# Reshaping a nanobody against a Citrobacter DUF1330 protein

The starting design was a 114-residue nanobody modelled against a helical patch of its target, a DUF1330 domain-containing protein from Citrobacter sp. C1. Structures were computed rather than measured, as was every verdict on whether a change strengthened, weakened or maintained binding.

Target sequence: MFKKNLLVVLTACTLIFTSAAPAHSVEVTSHAYVIANYDIKDPTIYQKYKDVAGPLVQKYNGKVTVFNESVKAKEGRPHSLFAIAEFPSIEYAERFYNSPEYTAVKKLRVASTDGWVIITKGN

Starting nanobody: QVQLVESGGGLVQAGGSLRLSCAASGSISRFNIVGWYRQAPGKQRELVAAIIGEGIYTYADSVKGRFTLSRDNAKNTVYLQMNSLKPEDTAVYYCNVLSRRDYWGQGTQVTVSS

Modelled complex:
Amino acid sequence: MFKKNLLVVLTACTLIFTSAAPAHSVEVTSHAYVIANYDIKDPTIYQKYKDVAGPLVQKYNGKVTVFNESVKAKEGRPHSLFAIAEFPSIEYAERFYNSPEYTAVKKLRVASTDGWVIITKGN
Amino acid sequence: QVQLVESGGGLVQAGGSLRLSCAASGSISRFNIVGWYRQAPGKQRELVAAIIGEGIYTYADSVKGRFTLSRDNAKNTVYLQMNSLKPEDTAVYYCNVLSRRDYWGQGTQVTVSS
């Protein structure tokens, strides 16, 4: 009764390991943004905030890049005021926002406005 | 140009008191933020106390209840009354005023011995 021939297939799988050196990542610190959208409910109190907030942003290495009290809504229901302060990094934006000076000053904004404030990284 | 002249620093034993003064060459009521910062060797400069806008006072948590900030607008002078001083309060103290620009004094040394 038949013995069938053994076919030995030696597949030499040459795994070519391409040892690509890891690309050296250059650390790029993204700018960060404090973004606000709110309505002014008490213009007198808000003016006290406005007088100090811009200079304080500058003291913490930021700049106000957008300030518009009457934005054009395209979709949704945004509040009327939109503001952006740009900082060199998220760490700078957080240092500003959590600073003792801004912690005191933001009470004027909270008392005089209705809306929101966020911090986000940029690209 | 605003010039700031600090005085009242020195050596004091723990539990002691000092009063710092900062005389400005212009009206201090025109600045958005007026106050005191300090810097210990090898540390970042930090806020001690400030008057913000028309009369919002803020203090670092480490000095609340011990330090009192005040101003005399007629003399264009800001005062920091420092009571119950601790060795941790040892630093160079700087007067600062902020408008569109920062203005800083030369600093005055406060040393608190144990």

Residues are numbered sequentially along each chain, not by an antibody scheme.

All three binding loops took part. In CDR1, N32 met target D51 and V52. In CDR2, I52, I56 and T58 covered target V52, E101, A104, V105 and L108. In CDR3, N96, L98 and D102 converged on target K59. From the framework, Y37 hydrogen-bonded to target K59 and E101, and L47 rested on target P100 and E101.

Each step made one or two swaps in the incumbent, the best nanobody so far, and was compared with it.

## Step 1: N32D+D102S

The binder's N32 hydrogen-bonded to the backbone of target D51 and lay against V52, while its D102 formed a salt bridge with target K59. Replacing both was predicted to be very harmful, and no reliable pose emerged. An aspartate near D51 may have been repelled, and serine cannot form a salt bridge, but the two effects could not be separated.

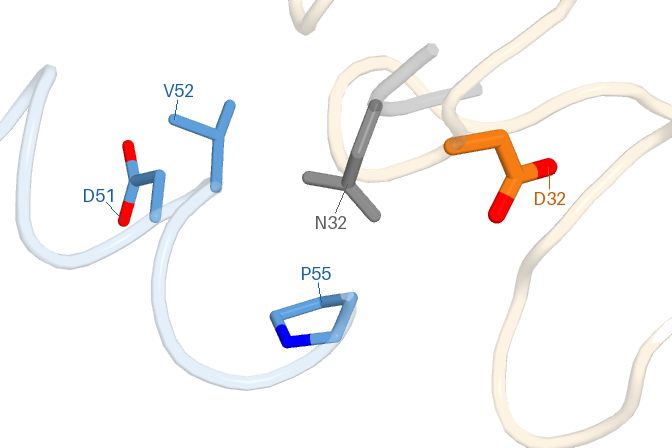
N32D near target D51, V52 and P55, with the old side chain gray, the new one orange and target residues blue. The close-ups each come from a single predicted structure, whose polar contacts are dashed; the discussion ignores those that don't recur across predictions.

## Step 2: I52Q

In CDR2, I52 sat against target V52, E101 and V105. The glutamine variant ranked far lower and could not be placed with confidence. A polar amide probably made a poor substitute for a hydrocarbon side chain between two valines.

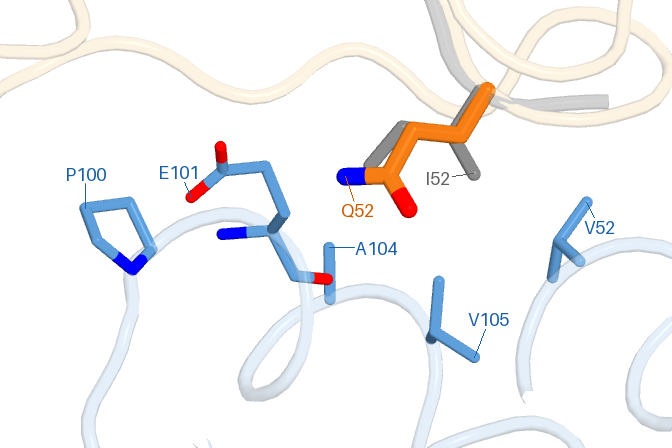
I52Q overlaid on the earlier pose, with target V52, E101 and V105.

## Step 3: L98R+D102E

The binder's L98 touched target P55, L56 and K59, and D102 paired with that same lysine. This variant was greatly inferior by the score, with an uncertain pose. Glutamate retains the negative charge, so suspicion fell on arginine, which brought positive charge to a greasy spot beside a lysine.

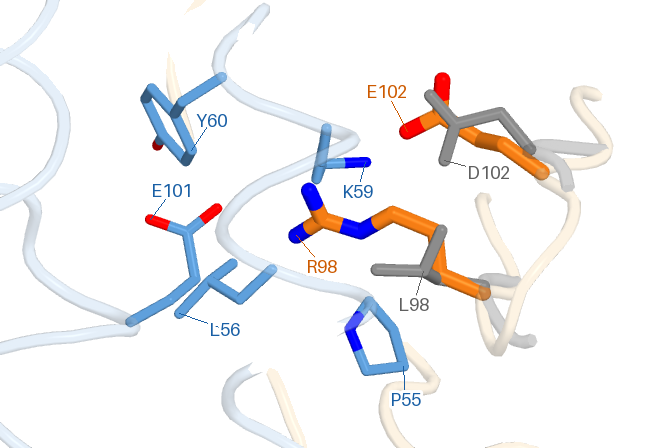
L98R+D102E superposed on the earlier pose, near target P55, L56 and K59.

## Step 4: S99D+D102N

In CDR3, S99 only grazed target P55, whereas D102 held the salt bridge to K59. The pair ranked lower, and its placement was unreliable. Asparagine resembles aspartate without the charge, and an acid added three positions away apparently did not compensate.

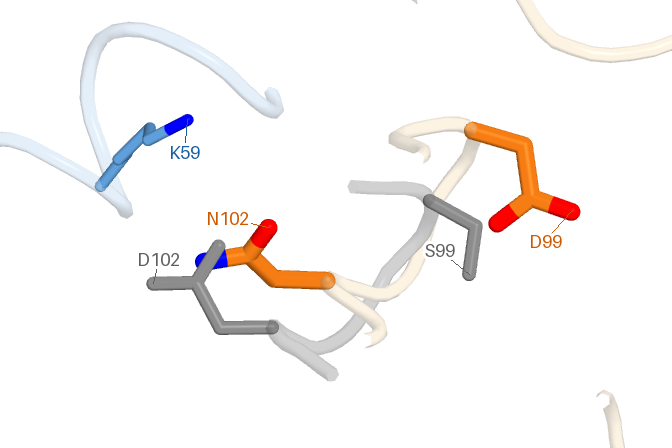
S99D+D102N beside target K59.

## Step 5: N32H+I56W

These swaps replaced N32, the hydrogen-bond partner of target D51, and I56, which leaned on target L108. Together they were predicted to be harmful. Histidine merely brushed target D51 and P55, while tryptophan met A104 and K107 instead of L108. Either ring may have fitted less well than the side chain it replaced.

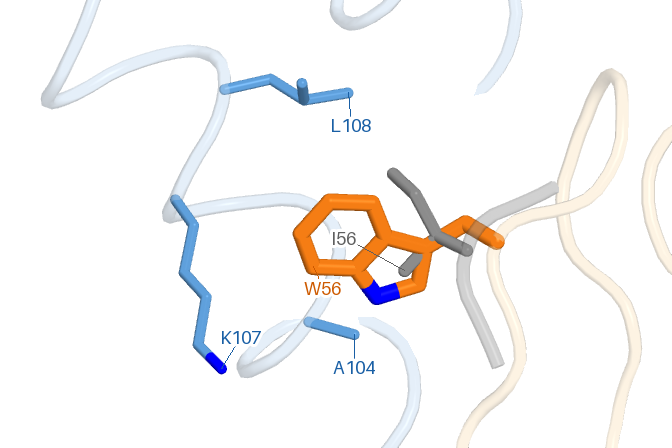
I56W with target A104, K107 and L108.

## Step 6: N96Y

The binder's N96 hydrogen-bonded to target K59. With tyrosine there, the design ranked much lower and lacked a dependable pose. The large ring probably crowded a lysine already surrounded by binder side chains.

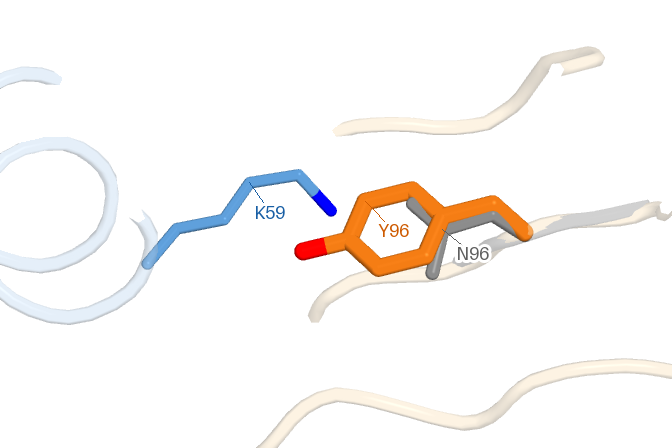
N96Y overlaid on the earlier pose beside target K59.

## Step 7: G53S+D102Y

In CDR2, G53 barely reached target V52; in CDR3, D102 supplied the counter-charge to target K59. The variant was inferior by the score. Serine found no lasting contact, and tyrosine lay on target P55 and K59 without a salt bridge. The binder's N96 and L98 also lost touch with K59, suggesting that the whole arrangement around the lysine had been disturbed.

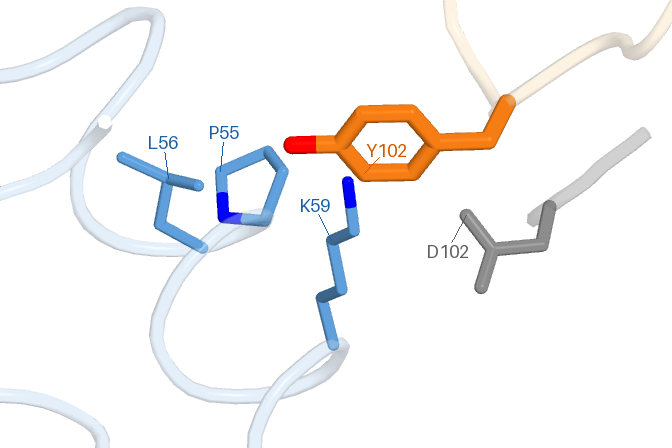
D102Y with target P55, L56 and K59.

## Step 8: E54S

The CDR2 residue E54 had no consistent contact with the target. Changing it was predicted to be harmless, though no help, and the incumbent stayed. Serine made no regular contact either, so this side chain probably mattered little.

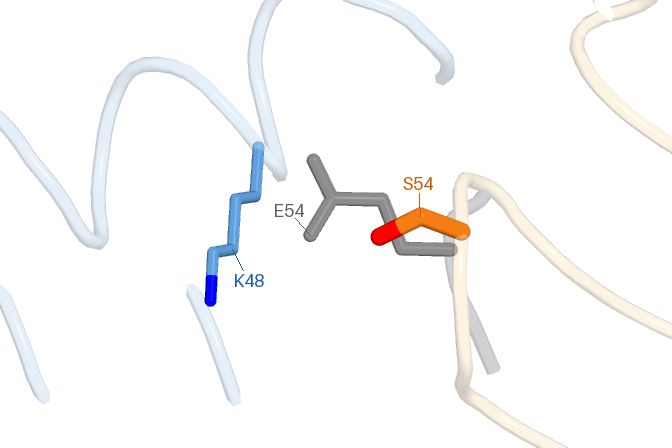
E54S near target K48.

## Step 9: N96T+D102E

Both old binder residues engaged target K59, N96 by a hydrogen bond and D102 by a salt bridge. The variant ranked about level and was not carried forward. Threonine lost the hydrogen bond, but glutamate preserved the salt bridge. The binder's N32 and I33 also gained contacts with target P55 and E101, respectively. The bond from position 96 thus looked dispensable here, which fitted bulk being the trouble in step 6.

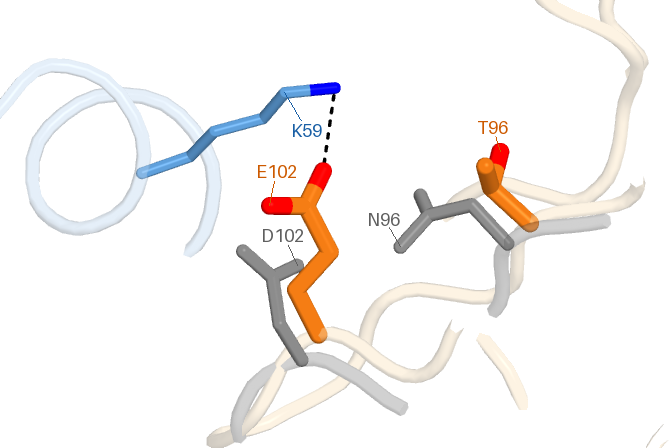
N96T+D102E around target K59.

## Step 10: I33E

In CDR1, I33 made only glancing contact with target L56. Glutamate was predicted to be severely harmful, and no trustworthy pose was found. It probably put a negative charge close to both a leucine and the target's own E101. Even a residue with few contacts can occupy a demanding environment.

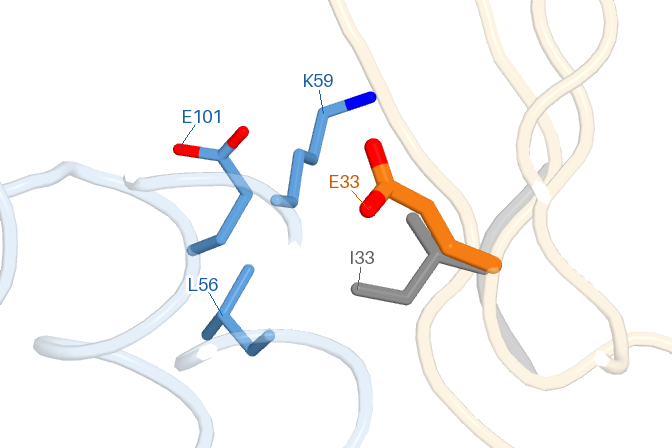
I33E superposed on the earlier pose, with target L56, K59 and E101.

## Step 11: N32Y+S99A

The binder's N32 touched target D51 and V52, and S99 skimmed P55. By the score, the variant was on a par with the incumbent, which remained. Tyrosine spread over target D51, V52 and P55, alanine stayed marginal, and the binder's I33 gained contacts with V52 and E101. The extra packing may have offset the lost hydrogen bond.

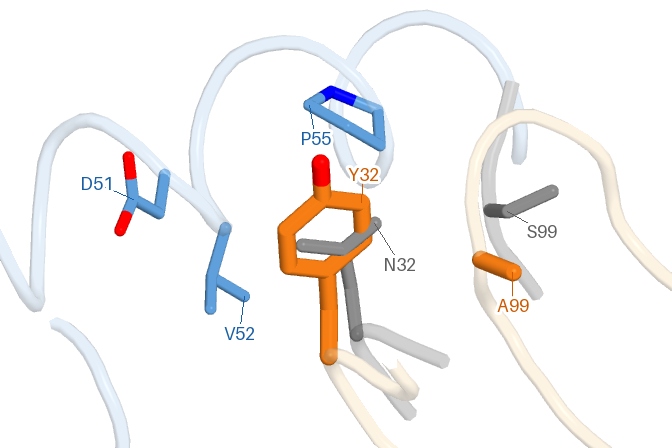
N32Y+S99A near target D51, V52 and P55.

## Step 12: N32V

This swap alone removed N32's amide, which hydrogen-bonded to the backbone of target D51 next to V52. The design ranked higher and became the incumbent. Valine nestled against target V52 and P55, and the binder's I33 gained contact with E101. A compact nonpolar side chain seemingly suited this valine and proline surface better than one that needed a polar partner.

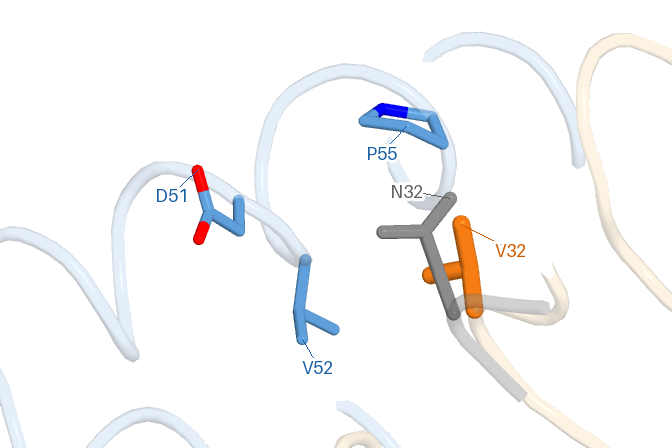
N32V with target D51, V52 and P55.

## Step 13: I52V+D102W

The binder's I52 contacted target V52, E101 and V105, and its D102 was still paired with K59. The double swap was far inferior by the score and gave no credible pose. Shortening the isoleucine may have left a gap, while tryptophan removed the charge and added bulk. Either could have been responsible.

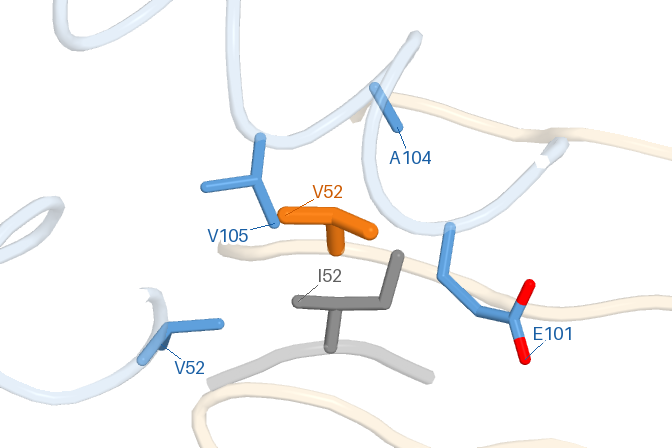
I52V with target V52, E101, A104 and V105.

## Step 14: I56V+L98W

The binder's I56 rested on target L108, and L98 on P55, L56 and K59. The pair was predicted to be harmless but no better, and was set aside. The pose, however, changed: valine now met target P55 and K59, while tryptophan met K48, A104, V105 and L108. The two loops had roughly traded places, so this did not show that tryptophan fitted the leucine's original site.

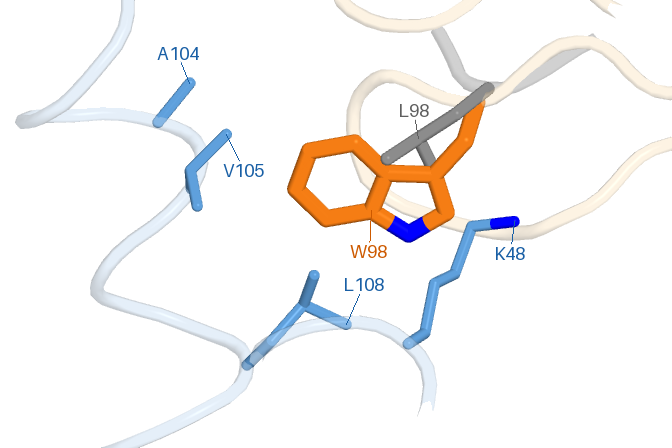
L98W with target K48, A104, V105 and L108, the old binder overlaid on the new pose.

## Step 15: I33M+G53L

In the incumbent, I33 touched target V52 and E101, while G53 scarcely met V52. The variant was superior by the score, and both swaps joined N32V. Methionine reached target K59 and E101, leucine covered K48 and V52, and the binder's Y37 settled against K59. Lysine and glutamate have hydrocarbon stems beneath their charged tips, which may explain why nonpolar partners suited them. Neither swap was tested alone.

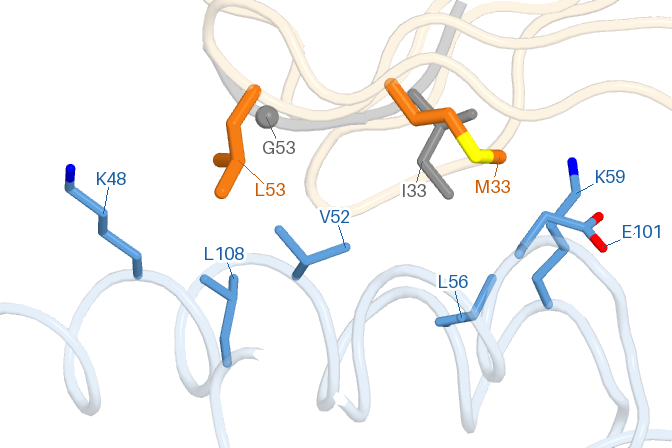
I33M+G53L among target K48, V52, K59 and E101.

## Step 16: S99G+D102E

The binder's S99 lay at the fringe of target P55, and D102 formed the salt bridge with K59. This pair was predicted to be helpful and gave a new incumbent. Glycine remained peripheral, and glutamate kept the salt bridge. The binder's Y37 gained a hydrogen bond to target K59 and T58 a contact with A104, while I52 lost E101.

A more flexible loop and a longer acid may have allowed a better fit. D102E had also appeared in a much lower-ranked pair and a level one, so it could not take the credit by itself.

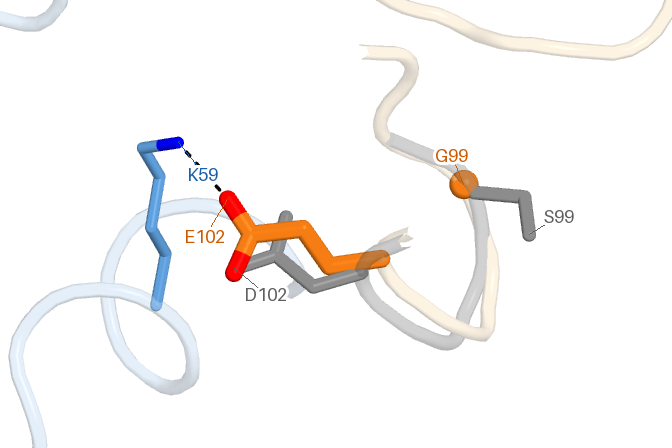
S99G+D102E beside target K59.

## Step 17: V32I+I52N

The binder's V32 sat on target V52 and P55, and its I52 on target V52 and V105. The variant ranked far below the incumbent, with no well-defined pose. Asparagine was the likelier cause, since the similar amide in step 2 had been damaging alone, although the extra carbon at position 32 may have contributed.

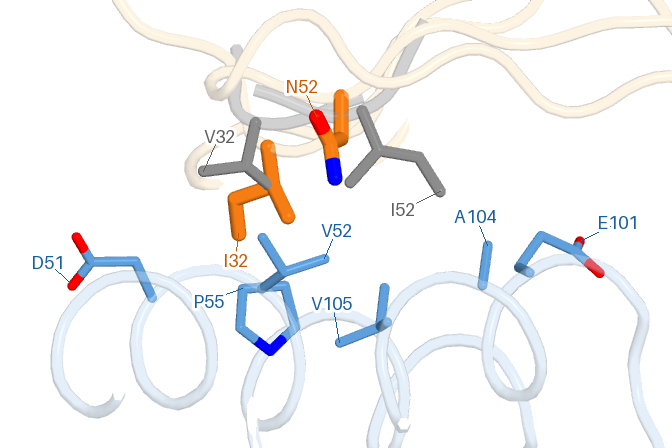
V32I+I52N overlaid on the earlier pose, near target V52, P55 and V105.

## Step 18: L53D+L98G

Two binder leucines were replaced: L53, lying on target K48 and V52, and L98, lying on P55, L56 and K59. The change was predicted to be strongly harmful. The nanobody adopted another pose, in which aspartate touched target A104 and formed a salt bridge with K107, while glycine hardly reached K48 and L108. A new ion pair apparently could not repay the loss of two nonpolar anchors.

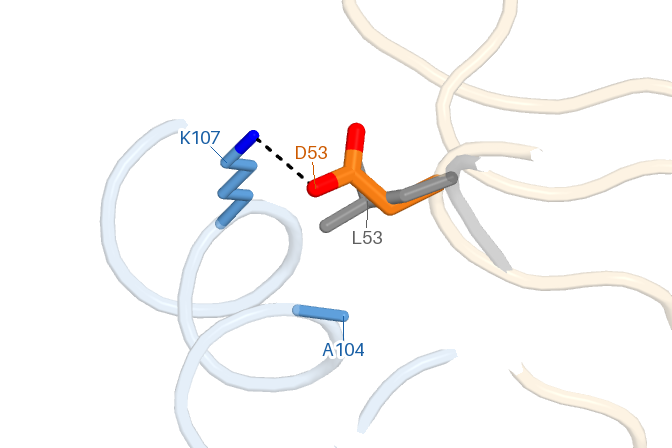
L53D with target A104 and K107, the old binder superposed on the new pose.

## Step 19: I56T+R100F

The binder's I56 lay against target L108, and R100 just brushed target Q58. By the score, the variant was inferior by a wide margin. Neither new residue held a steady contact, and the binder's M33 lost target K59. The smaller, more polar threonine may have loosened the CDR2 edge, but the contacts did not fully explain so large a drop.

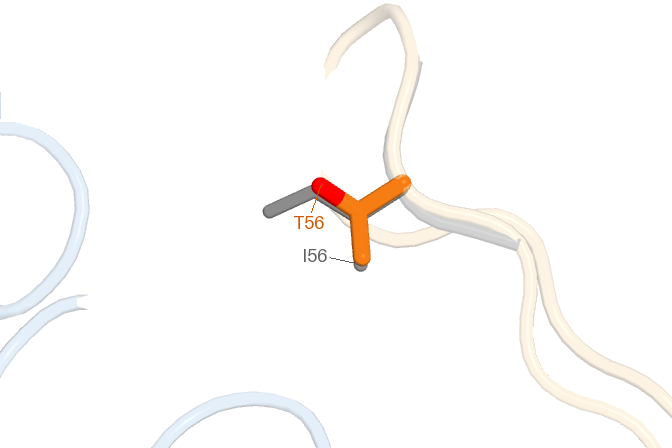
I56T, with the old binder overlaid on the new pose and no target residue near enough to draw.

## The design with N32V+I33M+G53L+S99G+D102E

The best design overall came from step 16. It ranked far higher than the start, and its interface was predicted with confidence.

Final nanobody: QVQLVESGGGLVQAGGSLRLSCAASGSISRFVMVGWYRQAPGKQRELVAAIILEGIYTYADSVKGRFTLSRDNAKNTVYLQMNSLKPEDTAVYYCNVLGRREYWGQGTQVTVSS

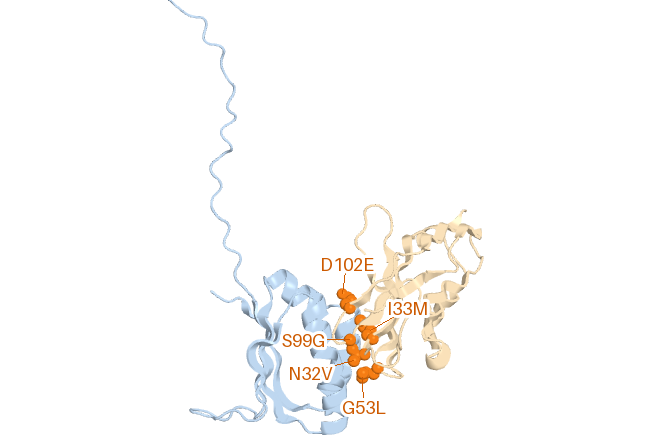
The final complex, with the target pale blue, the binder pale orange and the side chains that differ from the start as orange spheres.

## What the predictions favor for this target

The predictions favor an acid at binder position 102 to pair with target K59. Aspartate and glutamate both served, and every variant lacking one ranked lower, though each carried a second swap. Around that lysine, the binder's Y37 and N96 supplied hydrogen bonds, and M33 and L98 supplied packing.

Elsewhere they favor mostly medium-sized nonpolar side chains on the binder: V32 on target V52 and P55, I52 on V52 and V105, L53 on K48 and V52, L98 on P55 and L56, and I56 on L108. The binder's L47 and T58, never varied, completed the interface at target P100, E101 and A104. Positions 54 and 99 were peripheral and could accept small residues.

The clearest things to avoid, each shown by a single swap, are a polar amide at binder position 52, an acid at 33 and a bulky ring at 96. Paired swaps also argue against putting charge at 32, 53 or 98, or stripping away the leucine side chains at the latter two.